The target is the ANTAR domain-containing protein from Kribbella steppae.

Target sequence: MTVDDHGGSDRQPDDELDHPLVDSRETAALREQATEVLARYHQIELAEAAMLLFVLAEYRDCSVDALAVEVLRKAAARRATPDEPAS

Starting antibody Fv, with heavy and light chains each numbered sequentially: VH: EVQLVESGGALVQPGRSLRLSCAASGFTFSNSVMHWVRQAPGKGLEWVSGISASGSTIGYADSVKGRFTISRDNAKNSLYLQVNSLRAEDTALYYCVKDKFNDDEDLYHLHILGYWGQGTLVTVSS VL: DIVMTQFPLSLPVTPGEPASISCRSSQSLSPNSRVYLLDWYLQKPGQSPQLLIYLASKRASGVPDRFSGSGSGTDFTLKISRVEAEDVGVYYCMQSLDGFTFGQGTRLEIK

Computed backbone of the complex, before any changes:
């Protein structure tokens, strides 16, 4: 086994450690937006939609942030494609 | 506010047919998964059938397969159950039921019987 | 098929006292160990069933916090911390993992 540390492929580990608050604010904003989408689509209160986001992440065995991104991606796709055909 | 109003129940002889209807209002019917659940007099609850928002996915309890047909008309906000070849054991109050959460099979398959109508009574007696 | 068994079938209670209803399934009610597809319904005398608890532990909108659900795997419990007269009726658990199956019901009555 030849395990080489190529130096040139090193990432900046300090960058990950230097952004905890920004990551928290960006993920909180994503969760808030996804919650609003869920509340509107499911016609439920915001508090229940927030809980639903976490429950769905547990059901899907993925992170809440990953699910929030998927919720937002689907909402964008729905706006680009009409809900019902013109006929 | 979700409202579900069933109709079409009657007293009929075995082997006859009925068409049950459910008029829905207060929500976006075309996004909702809908079900029929029945309750024989003095007995417990039995799920009968369910239908996806588009009508493309349908399920039946084994006890009614081949005899009952669920359908929907999204333009009329209406759910239907055609009940054929009725037997005495089909005697029950039939409830129209809406899932708590709207249809989203890409994300989950959660079916929680969130809203129930008052029921329509089918009595099969010889 | 998944078999759902409730006990007790009849539960006489004194108002103000706690109550506990058990529901057991013939197999685990989760596609994973974190979410359980087990719901509780209450049917009050002369009324349609109403959703009480979903996903084992989540209270439906408008359900008082004296109601709580718990459990995992195959064993689930509905608790009422202090029974009120308006809580009388038949309580049903239901699984939705594979088809839909209700328990046989627990009749809660004031003694």

All structures and outcomes here are computed, from models of the complex assessed at its interface, and none is measured.

Could heavy K100R, F101Y and L110I, all in CDR-H3, cost the binder some of its grip on the target?

Prediction: No, the modelled grip tightens. Heavy Y101 lies against target H42, I44 and L52 as the phenylalanine does, and its hydroxyl adds a hydrogen bond to target E48. Heavy R100 keeps the salt bridge to that same glutamate, and heavy I110 still rests on target Y59. Heavy D106 also gains a backbone hydrogen bond to target R60. The hydroxyl is a plausible contributor, though no change is tested alone. This mutant becomes the working design.

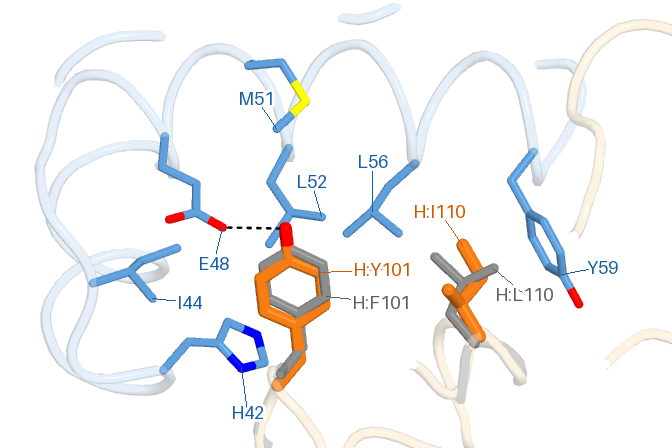
Heavy F101Y and L110I near target H42, I44, E48, L52 and Y59, with old side chains gray, new ones orange and target residues blue. These views use one predicted model apiece and draw its polar contacts as dashes; some don't hold up in repeat predictions, and the text doesn't count them.

With heavy N102G, D106N and L107D in CDR-H3, does the binder become less sticky toward the target?

Prediction: No, it is expected to be about equally sticky. Glycine gives up the hydrogen bonds from heavy N102 to target Y41 and H42. Neutral heavy N106 loses the links to target R60 and K74, and heavy D107 brings a negative charge close to target E70. New hydrogen bonds between heavy N31 and target Y41, and packing of heavy Y101 against target E48, may offset these costs. The working design stays as it is.

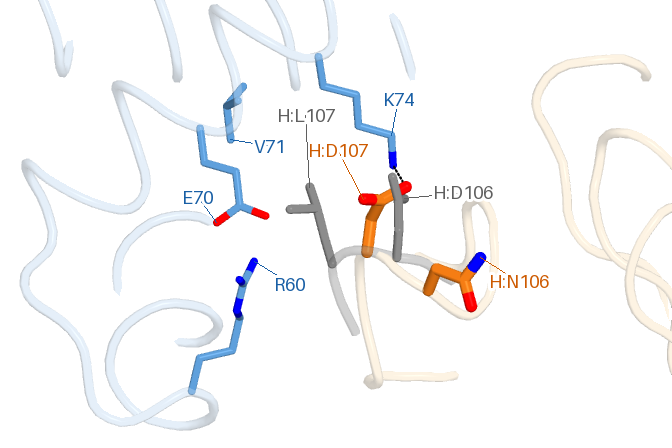
Heavy L107D and D106N beside target R60, E70 and K74.

Would a mutant with heavy T28A in CDR-H1 and D104I in CDR-H3 outcompete the working design for the target?

Prediction: No, it would be expected to lose by a wide margin. The hydrogen bonds from heavy T28 to target Q43 disappear with alanine. Heavy I104 touches target Y41 and H42 but cannot replace the aspartate's salt bridge to target K74, and several contacts with target Y59 also go. The added nonpolar contact seems a poor exchange for these losses. Neither change is kept.

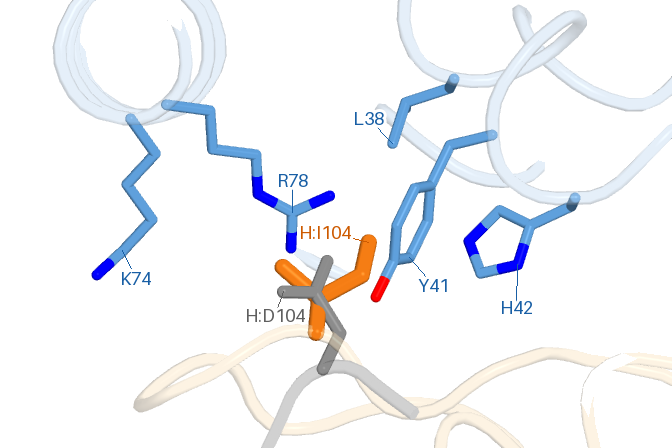
Heavy D104I among target Y41, H42, K74 and R78.

Is complex formation favoured or disfavoured by heavy Y108K and H109K in CDR-H3?

Prediction: Favoured, in the model. Heavy K108 stays against target Y59 but gives up the tyrosine's contact with target L56 and its hydrogen bond to target H42. Heavy D104 now bonds to that histidine, leaving target K74. Heavy K109 preserves a backbone hydrogen bond to target Y59, which needs no particular side chain. The loop may settle better without the two rings, but the contacts offer no clear explanation. Both changes enter the working design.

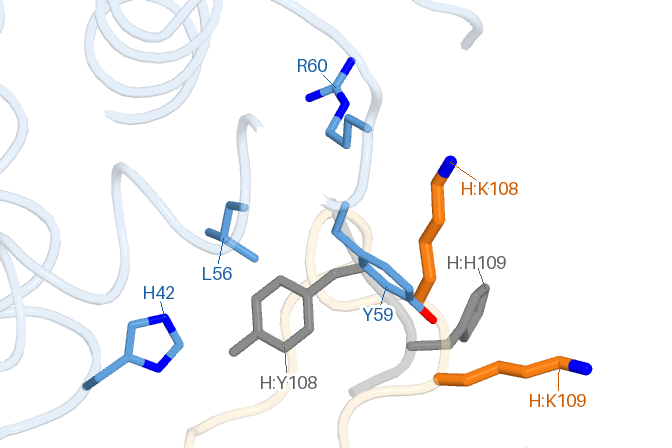
Heavy Y108K and H109K with target H42, L56, Y59 and R60.

Do heavy Y101F and K108Y, together with light K58Y in CDR-L2, improve binding?

Prediction: No, computed binding gets worse. Both heavy changes restore starting residues. Heavy F101 has no hydroxyl for target E48, while heavy Y108 takes target H42 back from heavy D104. Light Y58 reaches target V55 as well as M51, without rescuing the combination. The result is consistent with a useful hydroxyl at heavy 101, though it does not isolate that effect. The mutant is set aside.

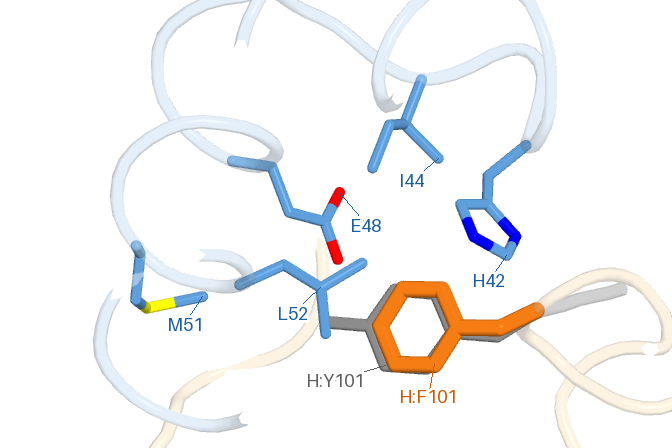
Heavy Y101F facing target H42, I44, E48 and L52.

Could heavy F27N in CDR-H1 and I110S in CDR-H3 loosen the binder's hold?

Prediction: Yes, the predicted hold is far looser. In the working design, heavy F27 only grazes target Q43, while heavy I110 sits against target Y59. The mutant cannot be placed reliably on the target, so its contacts are unknown. Serine offers little nonpolar surface to an aromatic ring, and losing the phenylalanine might unsettle CDR-H1. Both changes are dropped.

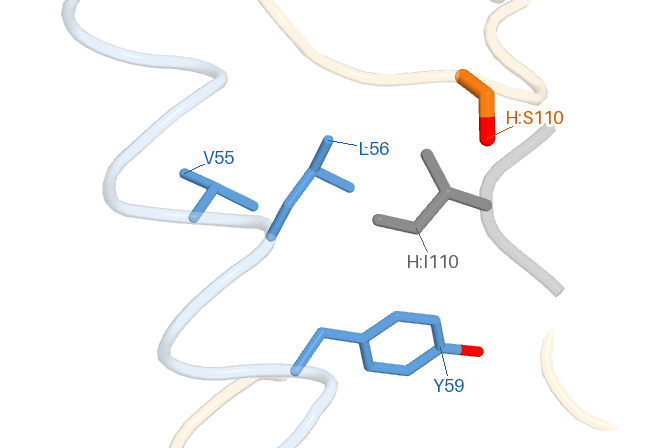
Heavy I110S, overlaid on the working design's pose, near target V55, L56 and Y59.

Is the binder less sticky with heavy N31S in CDR-H1 plus R100P and Y101F in CDR-H3?

Prediction: Yes, much less sticky, as modelled. Heavy S31 loses the asparagine's contact with target Y41. Target E48 loses both its salt bridge to heavy R100 and its hydrogen bond to heavy Y101. Proline also restricts the backbone, which may explain why heavy K108 and K109, farther along the loop, lose contacts with target Y59. The working design is unchanged.

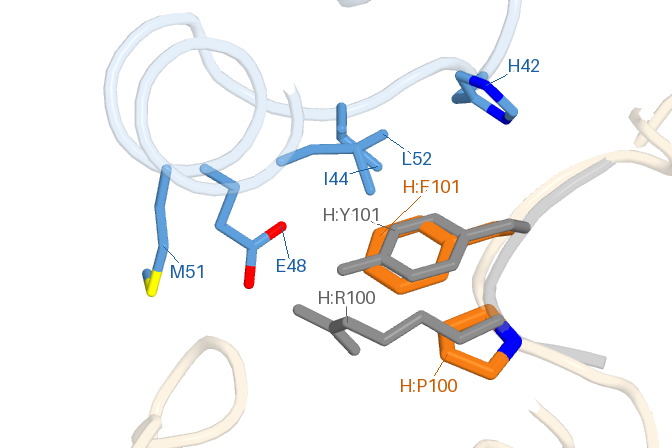
Heavy Y101F and R100P beside target H42, I44, E48 and L52.

Would heavy D103E in CDR-H3 with light L55G in CDR-L2 let the binder outcompete the working design?

Prediction: No, it is predicted to fall far behind. Before the changes, heavy D103 makes a backbone hydrogen bond to target Y41, and light L55 covers target V55. Glycine removes that hydrophobic cover, while glutamate keeps the aspartate's charge on a longer side chain. With no dependable model of the new complex, the cause remains open. Neither change carries forward.

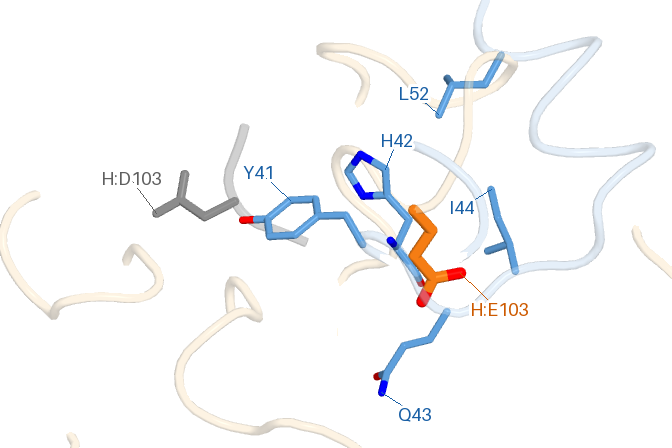
Heavy D103E, superimposed on the working design's pose, with target Y41, H42 and Q43.

Do heavy Y101L and I110P favour or disfavour formation of the complex?

Prediction: They strongly disfavour it in the model. Heavy L101 still meets target H42 and L52, but loses target I44 and E48. Heavy P110 remains against target Y59, yet the binder shifts, and heavy D106 loses its salt bridge to target R60. A missing aromatic anchor and a more constrained loop could both contribute. The mutant is discarded.

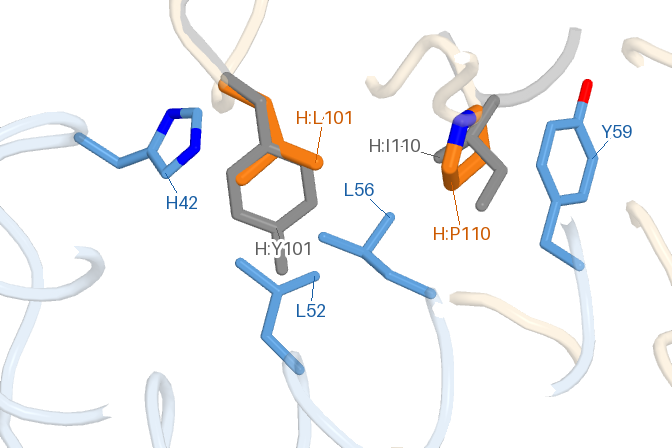
Heavy Y101L and I110P near target H42, L52, L56 and Y59, with the earlier binder overlaid on the mutant's pose.

Does binding improve with heavy V33R in CDR-H1 and K108G in CDR-H3?

Prediction: Yes, predicted binding improves. Neither valine nor arginine at heavy 33 has a lasting contact with the target, and heavy G108 only brushes target Y59, where the lysine packs. Heavy D104 regains its salt bridge to target K74. Glycine may let the loop adopt a more suitable shape, or arginine may act indirectly; the direct contacts do not explain the gain. Both changes join the working design.

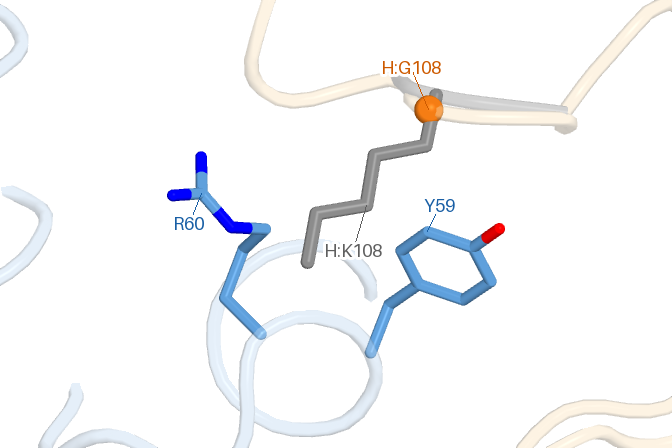
Heavy K108G next to target Y59 and R60.

Could heavy T28S and L107G, with light R34S in CDR-L1, cost the binder some grip?

Prediction: Yes, the computed grip loosens greatly. Although serine keeps a hydroxyl, heavy S28 does not maintain the threonine's hydrogen bonds to target Q43. Heavy G107 loses the leucine's packing against target L56, and light S34 cannot form the arginine's salt bridge to target D61. The binder also shifts, perhaps because separate parts of the interface are released together. These changes are left behind.

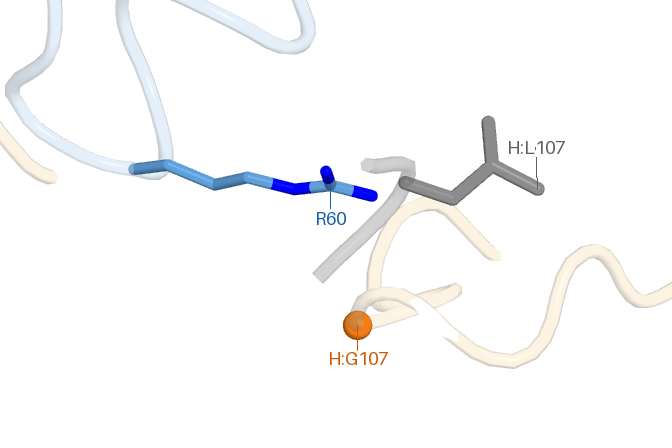
Heavy L107G by target R60, with the earlier binder overlaid on the mutant's pose.

With heavy Y101L and I110V, does the binder stick less well to the target?

Prediction: Yes, it is expected to stick far less well. Heavy L101 retains contact with target H42, I44 and L52 but not E48, and heavy V110 still touches target Y59. In CDR-H1, heavy T28 and N31 lose their contacts with target Q43 and Y41, respectively. Hydrophobic contact alone may be insufficient at heavy 101, although the shorter valine could share the blame. The working design stands.

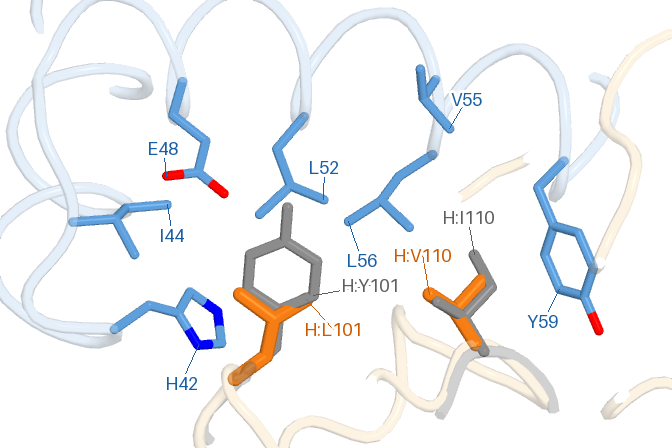
Heavy Y101L and I110V with target H42, I44, E48, L52 and Y59.

Would a mutant carrying heavy Y101R, L107W and G108A beat the working design to the target?

Prediction: No, it would be expected to lose heavily. In the working design, heavy Y101 lies on target H42, I44, E48 and L52, heavy L107 meets target L56, and heavy G108 skims target Y59. No trustworthy arrangement emerges for the mutant. Arginine might suit the glutamate but not its hydrophobic neighbours, and the other changes add bulk that may crowd the loop. None is adopted.

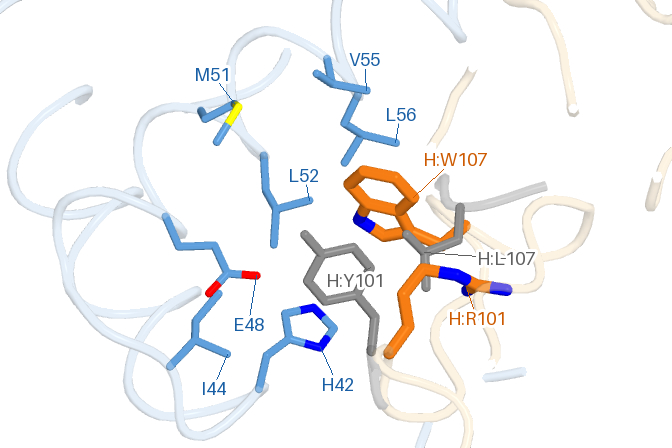
Heavy L107W and Y101R near target H42, I44, E48, L52 and L56.

Is complex formation helped or hindered by heavy N102Y and G108I?

Prediction: Greatly hindered, according to the computation. Heavy N102 hydrogen-bonds to the backbone of target Y41 and, through its own backbone, to target H42, while heavy G108 hardly reaches target Y59. Both replacements are much larger and could disturb the loop's shape, but the mutant's placement is too uncertain to confirm this. The working design keeps its asparagine and glycine.

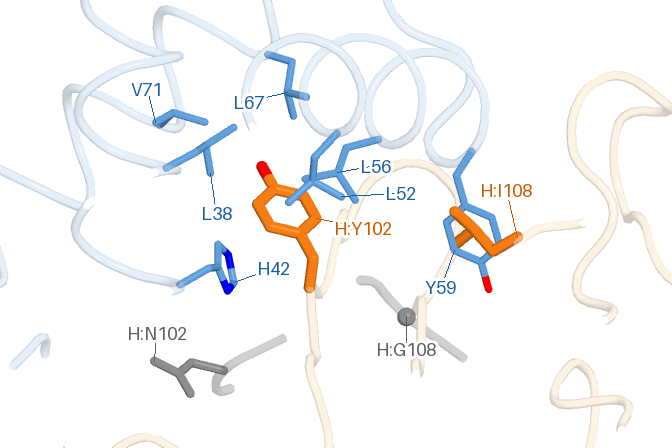
Heavy N102Y and G108I, overlaid on the working design's pose, among target L38, H42, L56 and Y59.

Does pairing heavy Y101R with L107F improve binding?

Prediction: No, modelled binding is far worse. The changes remove the tyrosine that bonds to target E48 and enlarge the side chain that meets target L56, and the new contacts cannot be assigned with confidence. Heavy G108 is intact here, so a large loss can occur without altering it. Both mutants with heavy R101 also have an aromatic residue at heavy 107, leaving those effects entangled. The pair is not kept.

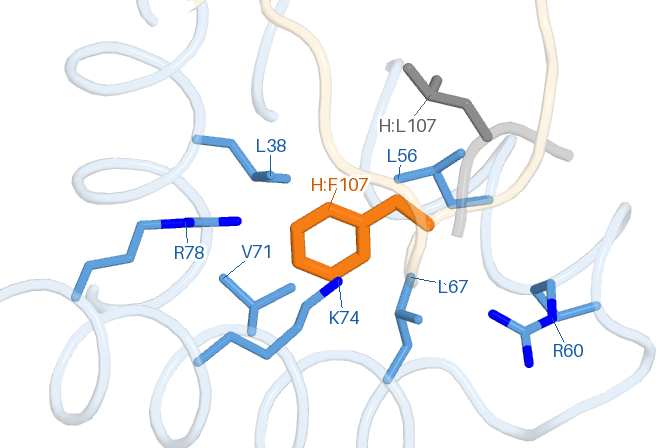
Heavy L107F, placed on the working design's pose, near target L56, R60, L67 and V71.

Could heavy E105R and K109R in CDR-H3 weaken the binder's grip?

Prediction: No, the predicted grip stays about as before. Heavy E105 sits near the like charge of target E70, and arginine turns that encounter into a salt bridge. It also approaches positively charged target R73, so the new repulsion may cancel the benefit. Heavy R109 keeps the backbone hydrogen bond to target Y59. The working design is retained.

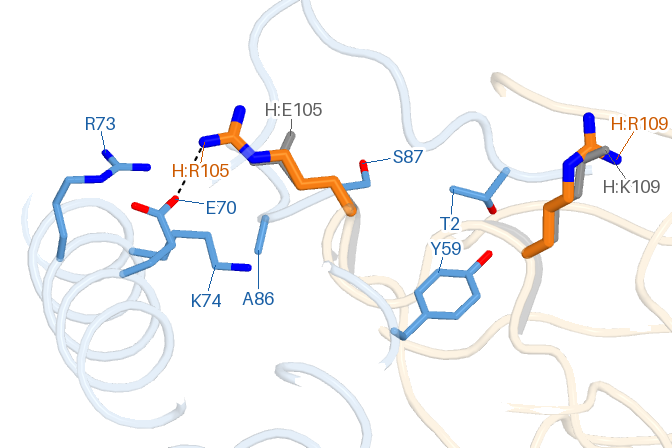
Heavy E105R and K109R with target Y59, E70 and R73, the earlier binder overlaid on the mutant's pose.

Does the binder become less sticky with heavy D103Y and I110T plus light P31D in CDR-L1?

Prediction: Yes, it is computed to be much less sticky. In the working design, heavy I110 and light P31 both lie against target Y59, and heavy D103 makes a backbone hydrogen bond to target Y41. Making two nonpolar partners of the same ring more polar could be costly, as could the bulk of heavy Y103. The mutant has no reliable binding geometry against which to check either idea, and it is set aside.

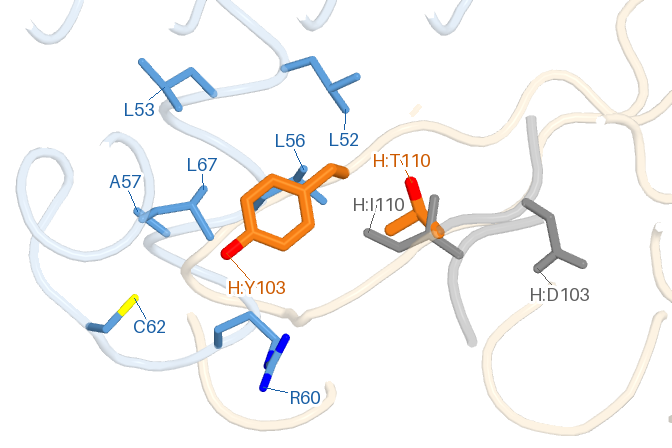
Heavy D103Y and I110T, superimposed on the working design's pose, with target L52, L56, R60 and L67.

The best design overall carries heavy V33R, K100R, F101Y, Y108G, H109K and L110I, with the light chain unchanged. It is predicted to bind far better than the starting design, and its interface is modelled with confidence.

Final sequence: VH: EVQLVESGGALVQPGRSLRLSCAASGFTFSNSRMHWVRQAPGKGLEWVSGISASGSTIGYADSVKGRFTISRDNAKNSLYLQVNSLRAEDTALYYCVKDRYNDDEDLGKIHILGYWGQGTLVTVSS VL: DIVMTQFPLSLPVTPGEPASISCRSSQSLSPNSRVYLLDWYLQKPGQSPQLLIYLASKRASGVPDRFSGSGSGTDFTLKISRVEAEDVGVYYCMQSLDGFTFGQGTRLEIK

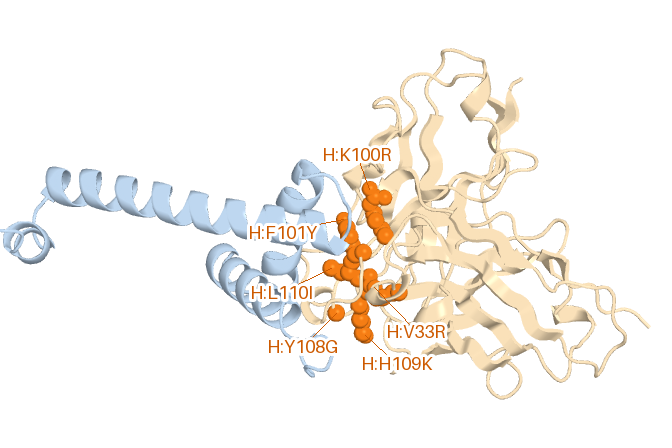
The whole final complex, with the target pale blue, the binder pale orange and side chains that differ from the start as orange spheres.

The predictions favour a binder that covers the target's nonpolar helical surface while pairing with the polar groups around it. Because every mutant combines changes, preferences at single positions are inferences. The best supported is tyrosine at heavy 101, with its ring against target H42, I44 and L52 and its hydroxyl bonded to target E48. Heavy R100 and light Y54 engage the same glutamate. Target Y59 is the other centre, apparently suited by nonpolar heavy I110, light P31 and light V35, with light L55 covering nearby target V55.

Around these patches, the favoured design has hydrogen bonds from heavy T28 to target Q43 and from heavy N102 and D103 to target Y41. Acidic heavy D104 and D106 face the basic patch of target K74 and R60, and basic light R34 faces target D61. There is some latitude, since heavy N102, D106 and L107 can change together with little predicted effect, as can heavy E105 and K109. A flexible residue appears to suit heavy 108, with glycine in the best design.

The predictions argue against combinations that replace heavy Y101, put proline at heavy 100 or 110, shrink heavy I110 or make it polar, or add aromatic bulk at heavy 102, 103 or 107. They also disfavour removing the hydrogen bonds to target Q43 together with a salt bridge elsewhere in the interface.